Editing a helical minibinder against the ribonuclease VapC

A tyrosine lay at one edge of the binding site on the bacterial ribonuclease VapC, offering a binder both an aromatic ring and backbone for hydrogen bonding. Much of the remaining site was acidic. All structures and binding effects described here were computed, and none was tested experimentally.

Target sequence: MRSESVDSYLAMVDSNIFVYAHDLQASEKREIAKRLIRTLSDEGRLVITVQIVHEFCAVMMRKQRQGLAQFDSIRELAEEMMATAQVLPLTPAITRRALHGVERYQLAFWDALIWAAAREYGIPTLYSEDFHAGATLEGVDIVNPFAPSGV

Starting binder, 94 residues: SLREQARDLREKIIRQIKRIIINKKQLADLKAQLKDLLENGDRDDDDVREKIRQLKNQIAVLKVNLKKQVKYLIRLIRKYRDKLRRIANGEDDD

In silico complex, binder last:
Amino acid sequence: MRSESVDSYLAMVDSNIFVYAHDLQASEKREIAKRLIRTLSDEGRLVITVQIVHEFCAVMMRKQRQGLAQFDSIRELAEEMMATAQVLPLTPAITRRALHGVERYQLAFWDALIWAAAREYGIPTLYSEDFHAGATLEGVDIVNPFAPSGV
Amino acid sequence: SLREQARDLREKIIRQIKRIIINKKQLADLKAQLKDLLENGDRDDDDVREKIRQLKNQIAVLKVNLKKQVKYLIRLIRKYRDKLRRIANGEDDD
């Protein structure tokens, strides 16, 4: 008996991309981020960690203090993120992997945690703007969705 | 408006149902891959052991997330039915 084969791959999406998707002042990046998140979510491929949710909420609460967002809207967006993505917990194994990533690849610690979560769970793609884009670290392809390929 | 909100909820419901179906199929596929590796894989091969560990972790997370996805779907349906009831009762569609 053959299991149905799927060519889609799980992909982790960094918090900045979720912030851009809701940033009315980021026209081009907003459209790219919205399309990426919707595509991955609709295909069941979207992965995040609790840290990514925490970082998103922190940014949005700064906007709320500035009168640029409402708390109930932030709550609804966070709930939607957690309900429409695969949410990975943070574990000691991920911390140990992150420290390896800092030592071996000179990753900044918070970036190393995101990469380590992807590595530990076998997530082949990490979309991030600020992370050694174009690199593949232990089977994790790091991709900047805003960089034009072959402009 | 209540009609716009109902339409948006209906779209979210449809997308959530599709997402749950895809993830149930993915869960079945992951379980099949794990079974095959446990039965036919070389337990002394470090790459095989690492894949087994990853599959077990992915299955555990997917099971938890599927439960959460169903709970969210139920909440969306409840909200949708409330909007339809209010529209049927003639509440302002503003």

The binder's first helix lay along target S41, D42 and E43, while its second ran past that tyrosine, Y121, toward Q86 and A83. Each variant was built on the best design so far, called the reference. Residues below belong to the binder unless assigned to the target.

The first variant was K12R/R15K/I22V/R75K. R15 had formed a salt bridge with target D42, I22 had rested on target E43, and K12 and R75 had grazed target E80 and E79. It scored far below the reference. K15 lost the bridge but stayed near the positive target R38, and the smaller V22 hardly reached the surface. Either loss may have contributed.

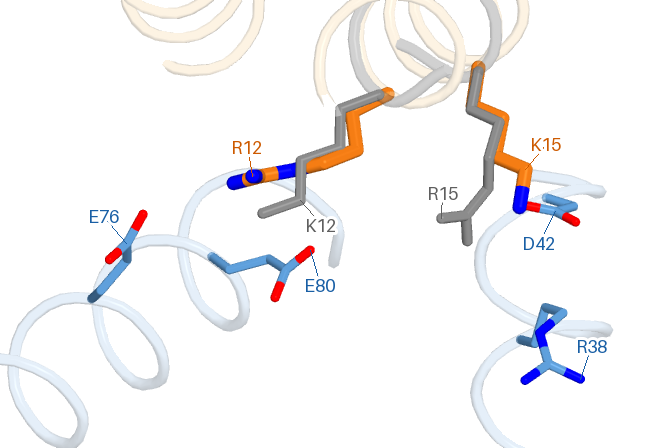
R15K and K12R near target R38, D42, E76 and E80, with old side chains gray, new ones orange and target residues blue. Here and below, any dashes link polar atoms that lie close in one sampled model; the description keeps to bonds found in a majority of the models.

K51R changed a second-helix lysine that had no lasting target contact. Predicted binding stayed about level, and the arginine found no partner either.

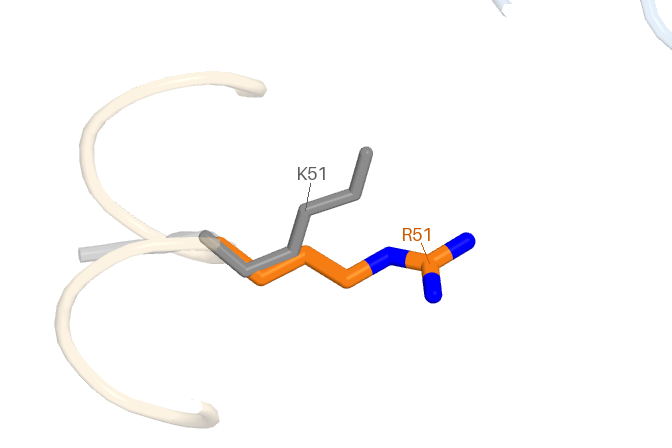
K51R, with no target residue close enough to draw.

K18N replaced a first-helix lysine that was also free of the target. It scored much like the reference. The asparagine made no contact, suggesting that this charge mattered little.

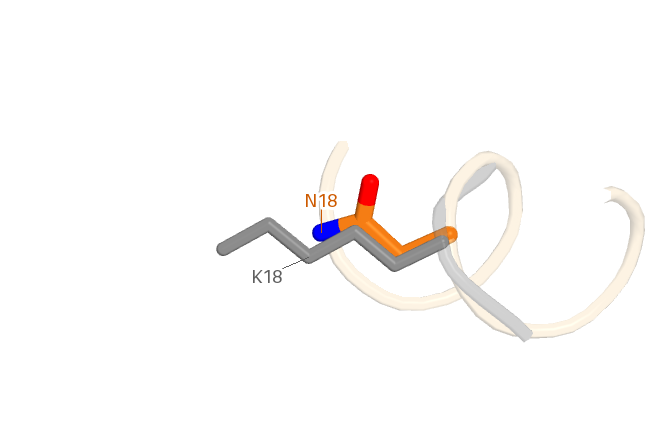
K18N, with no target residue nearby.

K12R was then tried alone, where lysine had skimmed target E80. It was expected neither to help nor to hurt. Arginine kept the same faint touch, making it an unlikely cause of the first variant's drop.

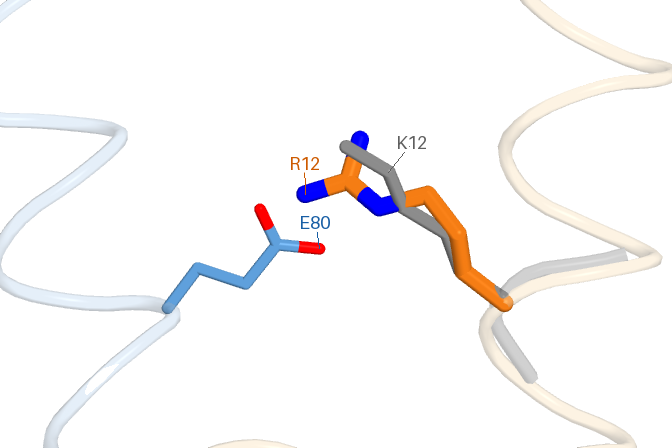
K12R beside target E80.

A32V enlarged a first-helix alanine with no steady target contact. The prediction hardly moved, and valine likewise stayed out of the interface.

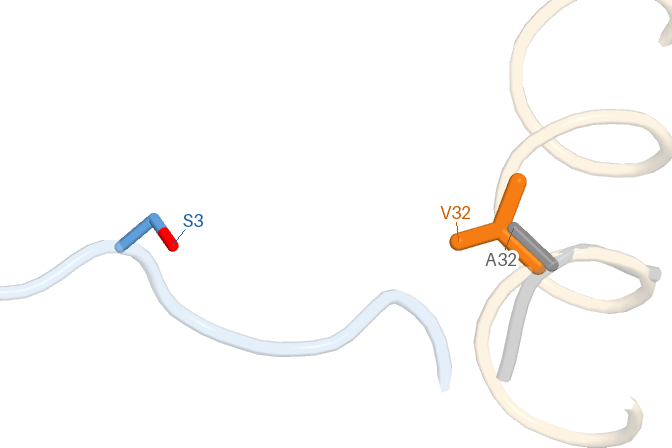
A32V near target S3.

In D29W/Q54F/N57D/N65D, D29 had brushed target S3 and E4, Q54 had hydrogen-bonded to the target R119 backbone, N57 had leaned on target Y121, and N65 had bonded to target Q86. This was a far poorer predicted binder, and it could not be placed reliably on the target. Adding aspartates opposite an acidic surface may have been costly, but no edit could be singled out.

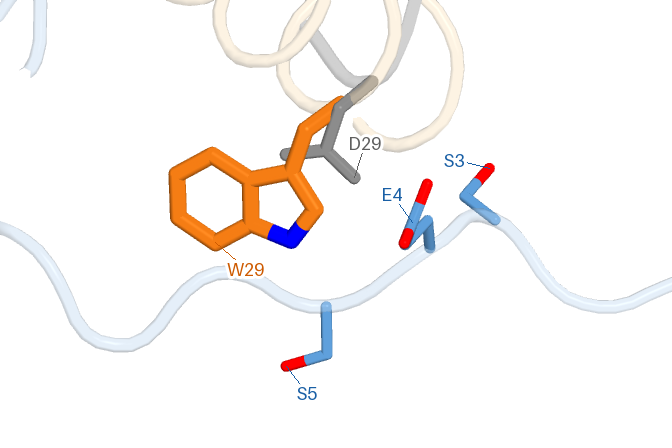
D29W, laid onto the reference pose, near target S3, E4 and S5.

R19I/I22K/N23H/Q54F came next. R19 had bonded to target S41, bridged to D42 and lain against T84. I22 had touched target E43, N23 had grazed target G44 and Q86, and Q54 had held the target R119 backbone. The variant scored above the reference and replaced it, with all its edits carried forward.

I19 kept the packing on target S41 and T84 without the polar bonds. K22 stretched along target D42, E43 and G44, H23 settled against target G44 and Q86, and F54 covered target E120, Y121 and G122. R15 traded its bridge to target D42 for one to E80. Broader packing, including rings over glycines that leave backbone exposed, plausibly outweighed the lost bonds, though the credit belonged to the set.

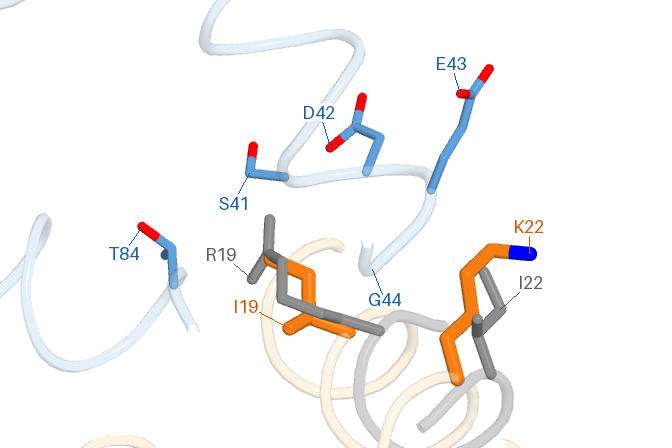
R19I and I22K with target S41, D42, E43, G44 and T84.

K51R/F54H/Q58P/V61I reworked the second helix. K51 now bridged to target D7, while F54, Q58 and V61 all met target Y121, with Q58 bonding to its backbone. The combination was expected to hurt. I61 added target P89 to its packing, but positions 51, 54 and 58 lost their contacts, and E50 lost its bridge to target R119. Proline lacks the amide hydrogen that a helix needs and may have disturbed this stretch.

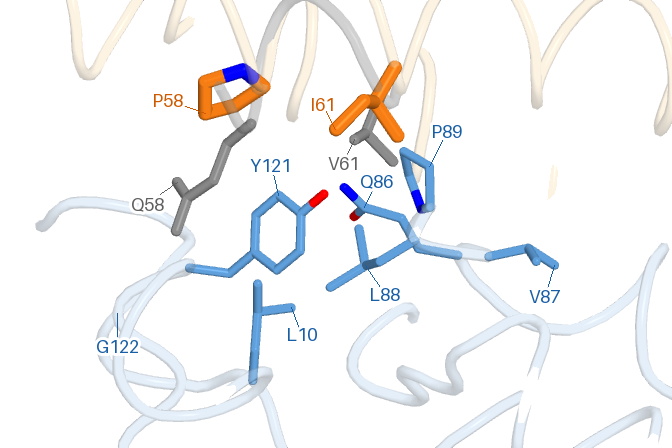
V61I and Q58P near target L88, P89, Y121 and G122.

K51R was retried alone, this time altering the lysine paired with target D7. It scored about even with the reference. Arginine preserved the salt bridge, so either positive side chain seemed adequate.

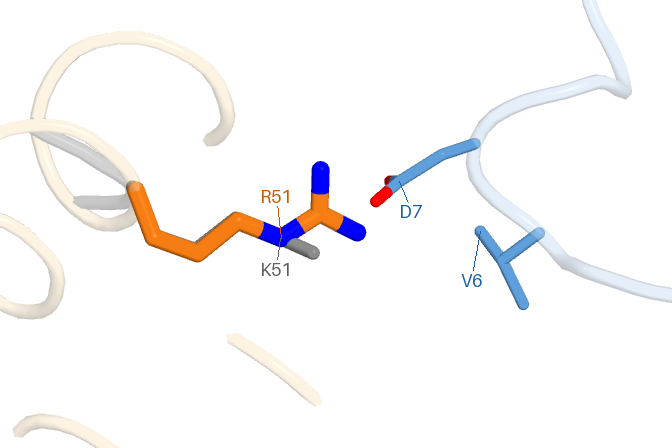
K51R beside target V6 and D7.

K79R replaced a second-helix lysine that only just reached target E76. The result was a comparable predicted binder, and the edit was not kept. Arginine did form a salt bridge with E76, but exposed ion pairs often gain little because water competes for both partners.

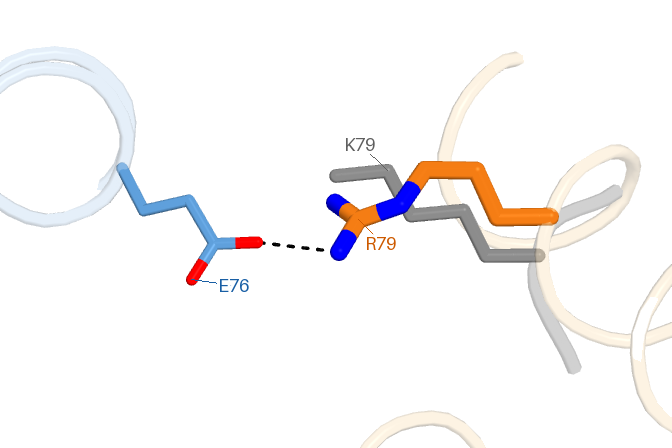
K79R beside target E76.

H23N restored the original asparagine where histidine had sat against target G44 and Q86. It scored below the reference. Asparagine scarcely touched either, and neighboring Q26 lost its bond to the target G44 backbone. This isolated edit suggested that the ring filled space the smaller amide could not.

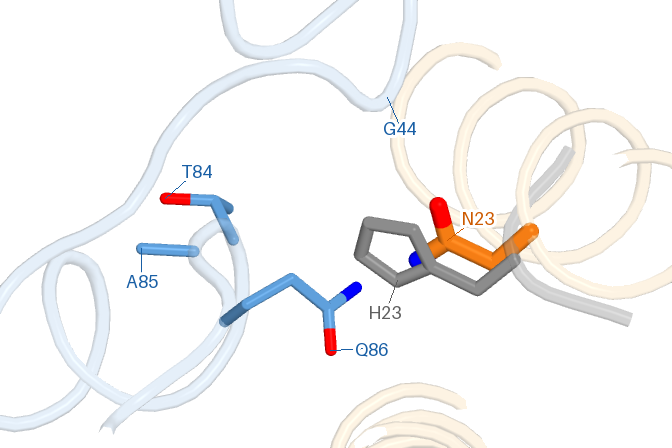
H23N with target G44, T84, A85 and Q86.

R15F/I19R/F54Y/N65E involved both helices. R15 had bridged to target E80, I19 had covered target S41 and T84, F54 had lain on target E120 through G122, and N65 had bonded to the target V87 backbone. It was expected to hurt badly, and no dependable pose emerged. Removing the charge at 15 and placing an acid at 65 were both plausible causes.

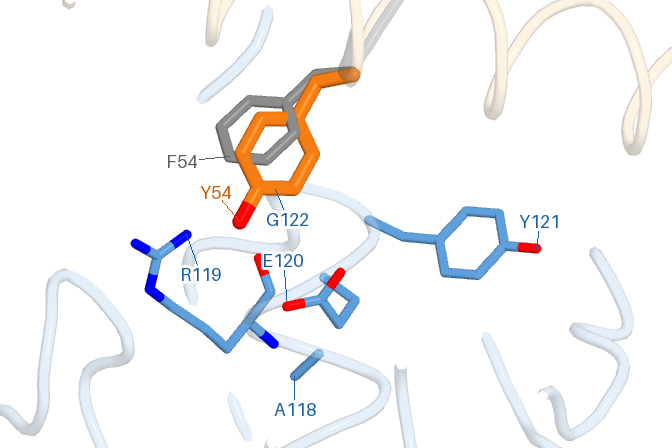
F54Y, laid onto the reference pose, near target R119, E120, Y121 and G122.

In R15H/Q16R/Q58R/Y72R, the old residues were R15, paired with target E80, Q16 and Q58, bonded to the backbone of target A83 and Y121, and Y72, resting on target E79 and A83. The variant fell far below the reference, with its placement uncertain. Extra positive charge evidently did not make up for disturbing those specific contacts.

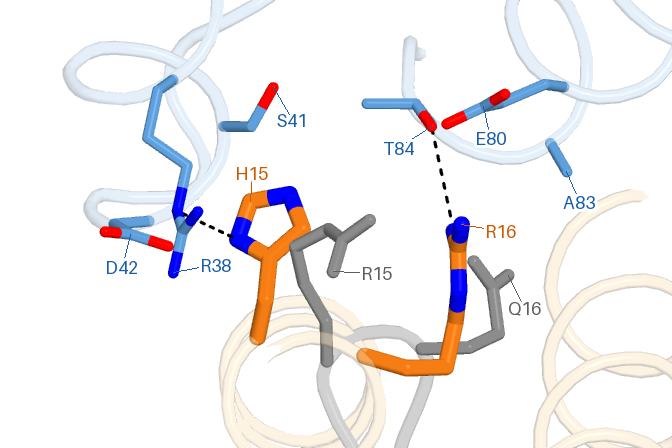
R15H and Q16R near target R38, D42, E80 and A83.

R15K/I19Q/L30H/F54H altered the arginine paired with target E80, the packing residues over target T84 and Y121, and a leucine at the fringe of target D7. It was a much poorer predicted binder and yielded no trustworthy pose. Making the packing residues more polar may have weakened both helices' hold, although R15 changed too.

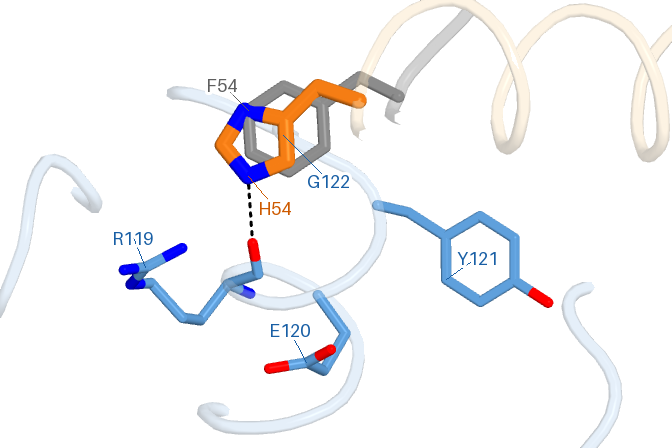
F54H near target R119, E120, Y121 and G122.

Before K12R/R15N/N65D/R75E, K12 had grazed target E80, R15 and R75 had bridged to target E80 and E79, and N65 had held the target V87 backbone. This variant scored far below the reference and could not be positioned with confidence. Its shift toward negative charge probably suited the target's glutamates poorly.

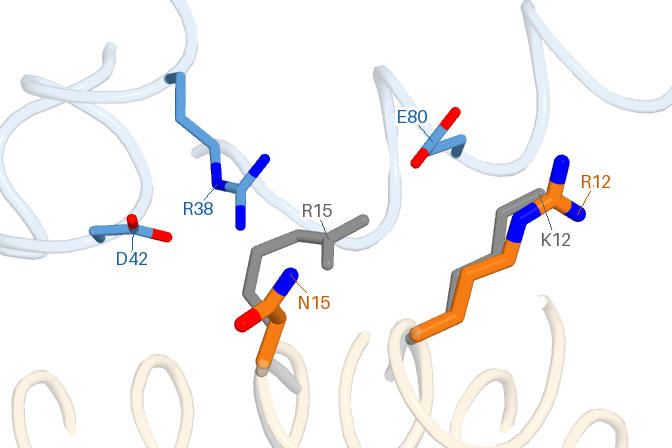
R15N and K12R, laid onto the reference pose, near target R38, D42 and E80.

Q26R replaced a first-helix glutamine that hydrogen-bonded to target Q86 and the G44 backbone. The edit was expected to hurt severely. Arginine kept a bond to target Q86 and reached L10, but lost G44, while the bridge from E50 to target R119 also disappeared. The longer side chain may have shifted the binder's seating.

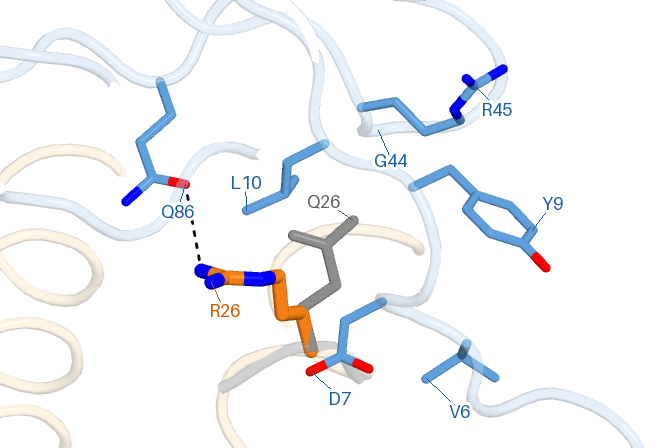
Q26R among target V6, D7, L10, G44 and Q86.

Q58V changed the glutamine bonded to the target Y121 backbone. It was a poorer predicted binder. Valine packed against the tyrosine, but its side chain cannot hydrogen-bond, and the salt bridges to target E80 and R119 vanished. Nonpolar contact seemed an inadequate substitute here.

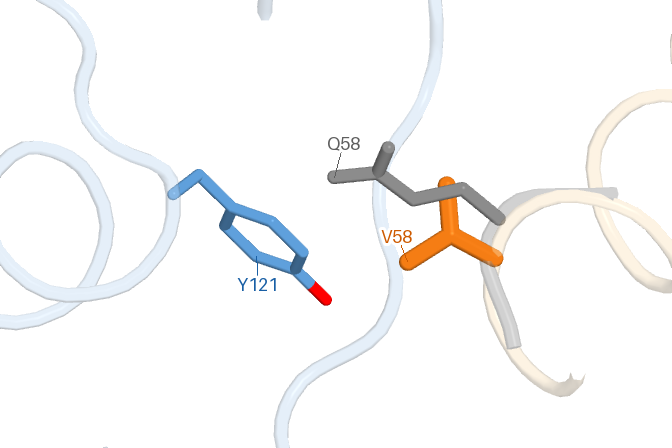
Q58V beside target Y121, with the old binder laid onto the new pose.

L30K replaced the first-helix leucine that skirted target D7. It was expected to help and became the reference. Lysine only lightly touched target D7 and L10, while R15 gained bonds to target S41 and D42. Similar R15 changes had appeared in neutral variants, so the contacts did not explain the gain. Longer-range attraction to target D7 was one possibility.

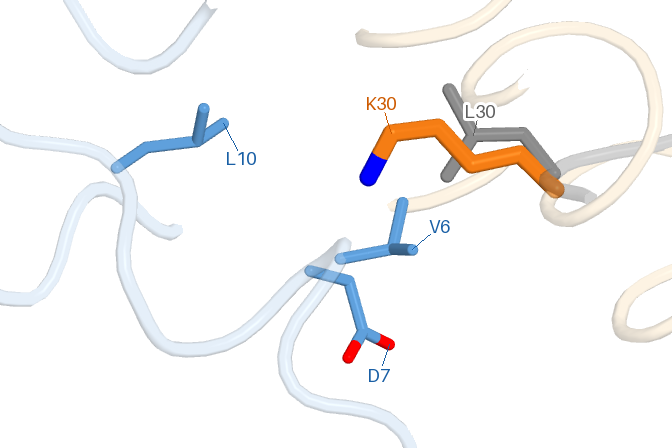
L30K near target V6, D7 and L10.

The best design carried R19I/I22K/N23H/L30K/Q54F. It was a far better predicted binder than the start, with a confidently modeled interface.

Final binder: SLREQARDLREKIIRQIKIIIKHKKQLADKKAQLKDLLENGDRDDDDVREKIRFLKNQIAVLKVNLKKQVKYLIRLIRKYRDKLRRIANGEDDD

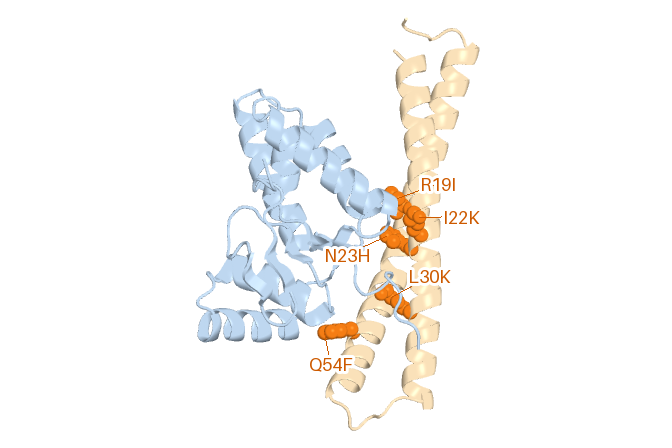
The final complex, with the target pale blue, the binder pale orange and side chains that differ from the start as orange spheres.

On the first helix, the predictions favored histidine over asparagine at 23, against target G44 and Q86, and glutamine over arginine at 26, bonded to the same pair. Isoleucine at 19 over target S41 and T84 and lysine at 22 along target D42 and E43 were supported as part of a set, and lysine was preferred to leucine at 30. Arginine at 15, bridging target D42 and E80, looked worth keeping, although it was never changed alone.

On the second helix, the predictions favored surrounding target Y121 with phenylalanine at 54, also supported only in a set, and a backbone-bonding glutamine at 58. N57 and V61 completed that patch, a neutral amide at 65 met target Q86 and V87, and either lysine or arginine at 51 paired with target D7. They argued against valine or proline at 58 and against new acids at 57, 65 or 75, with the proline and acids judged only in combinations. Swapping lysine for arginine at the margins brought no predicted gain.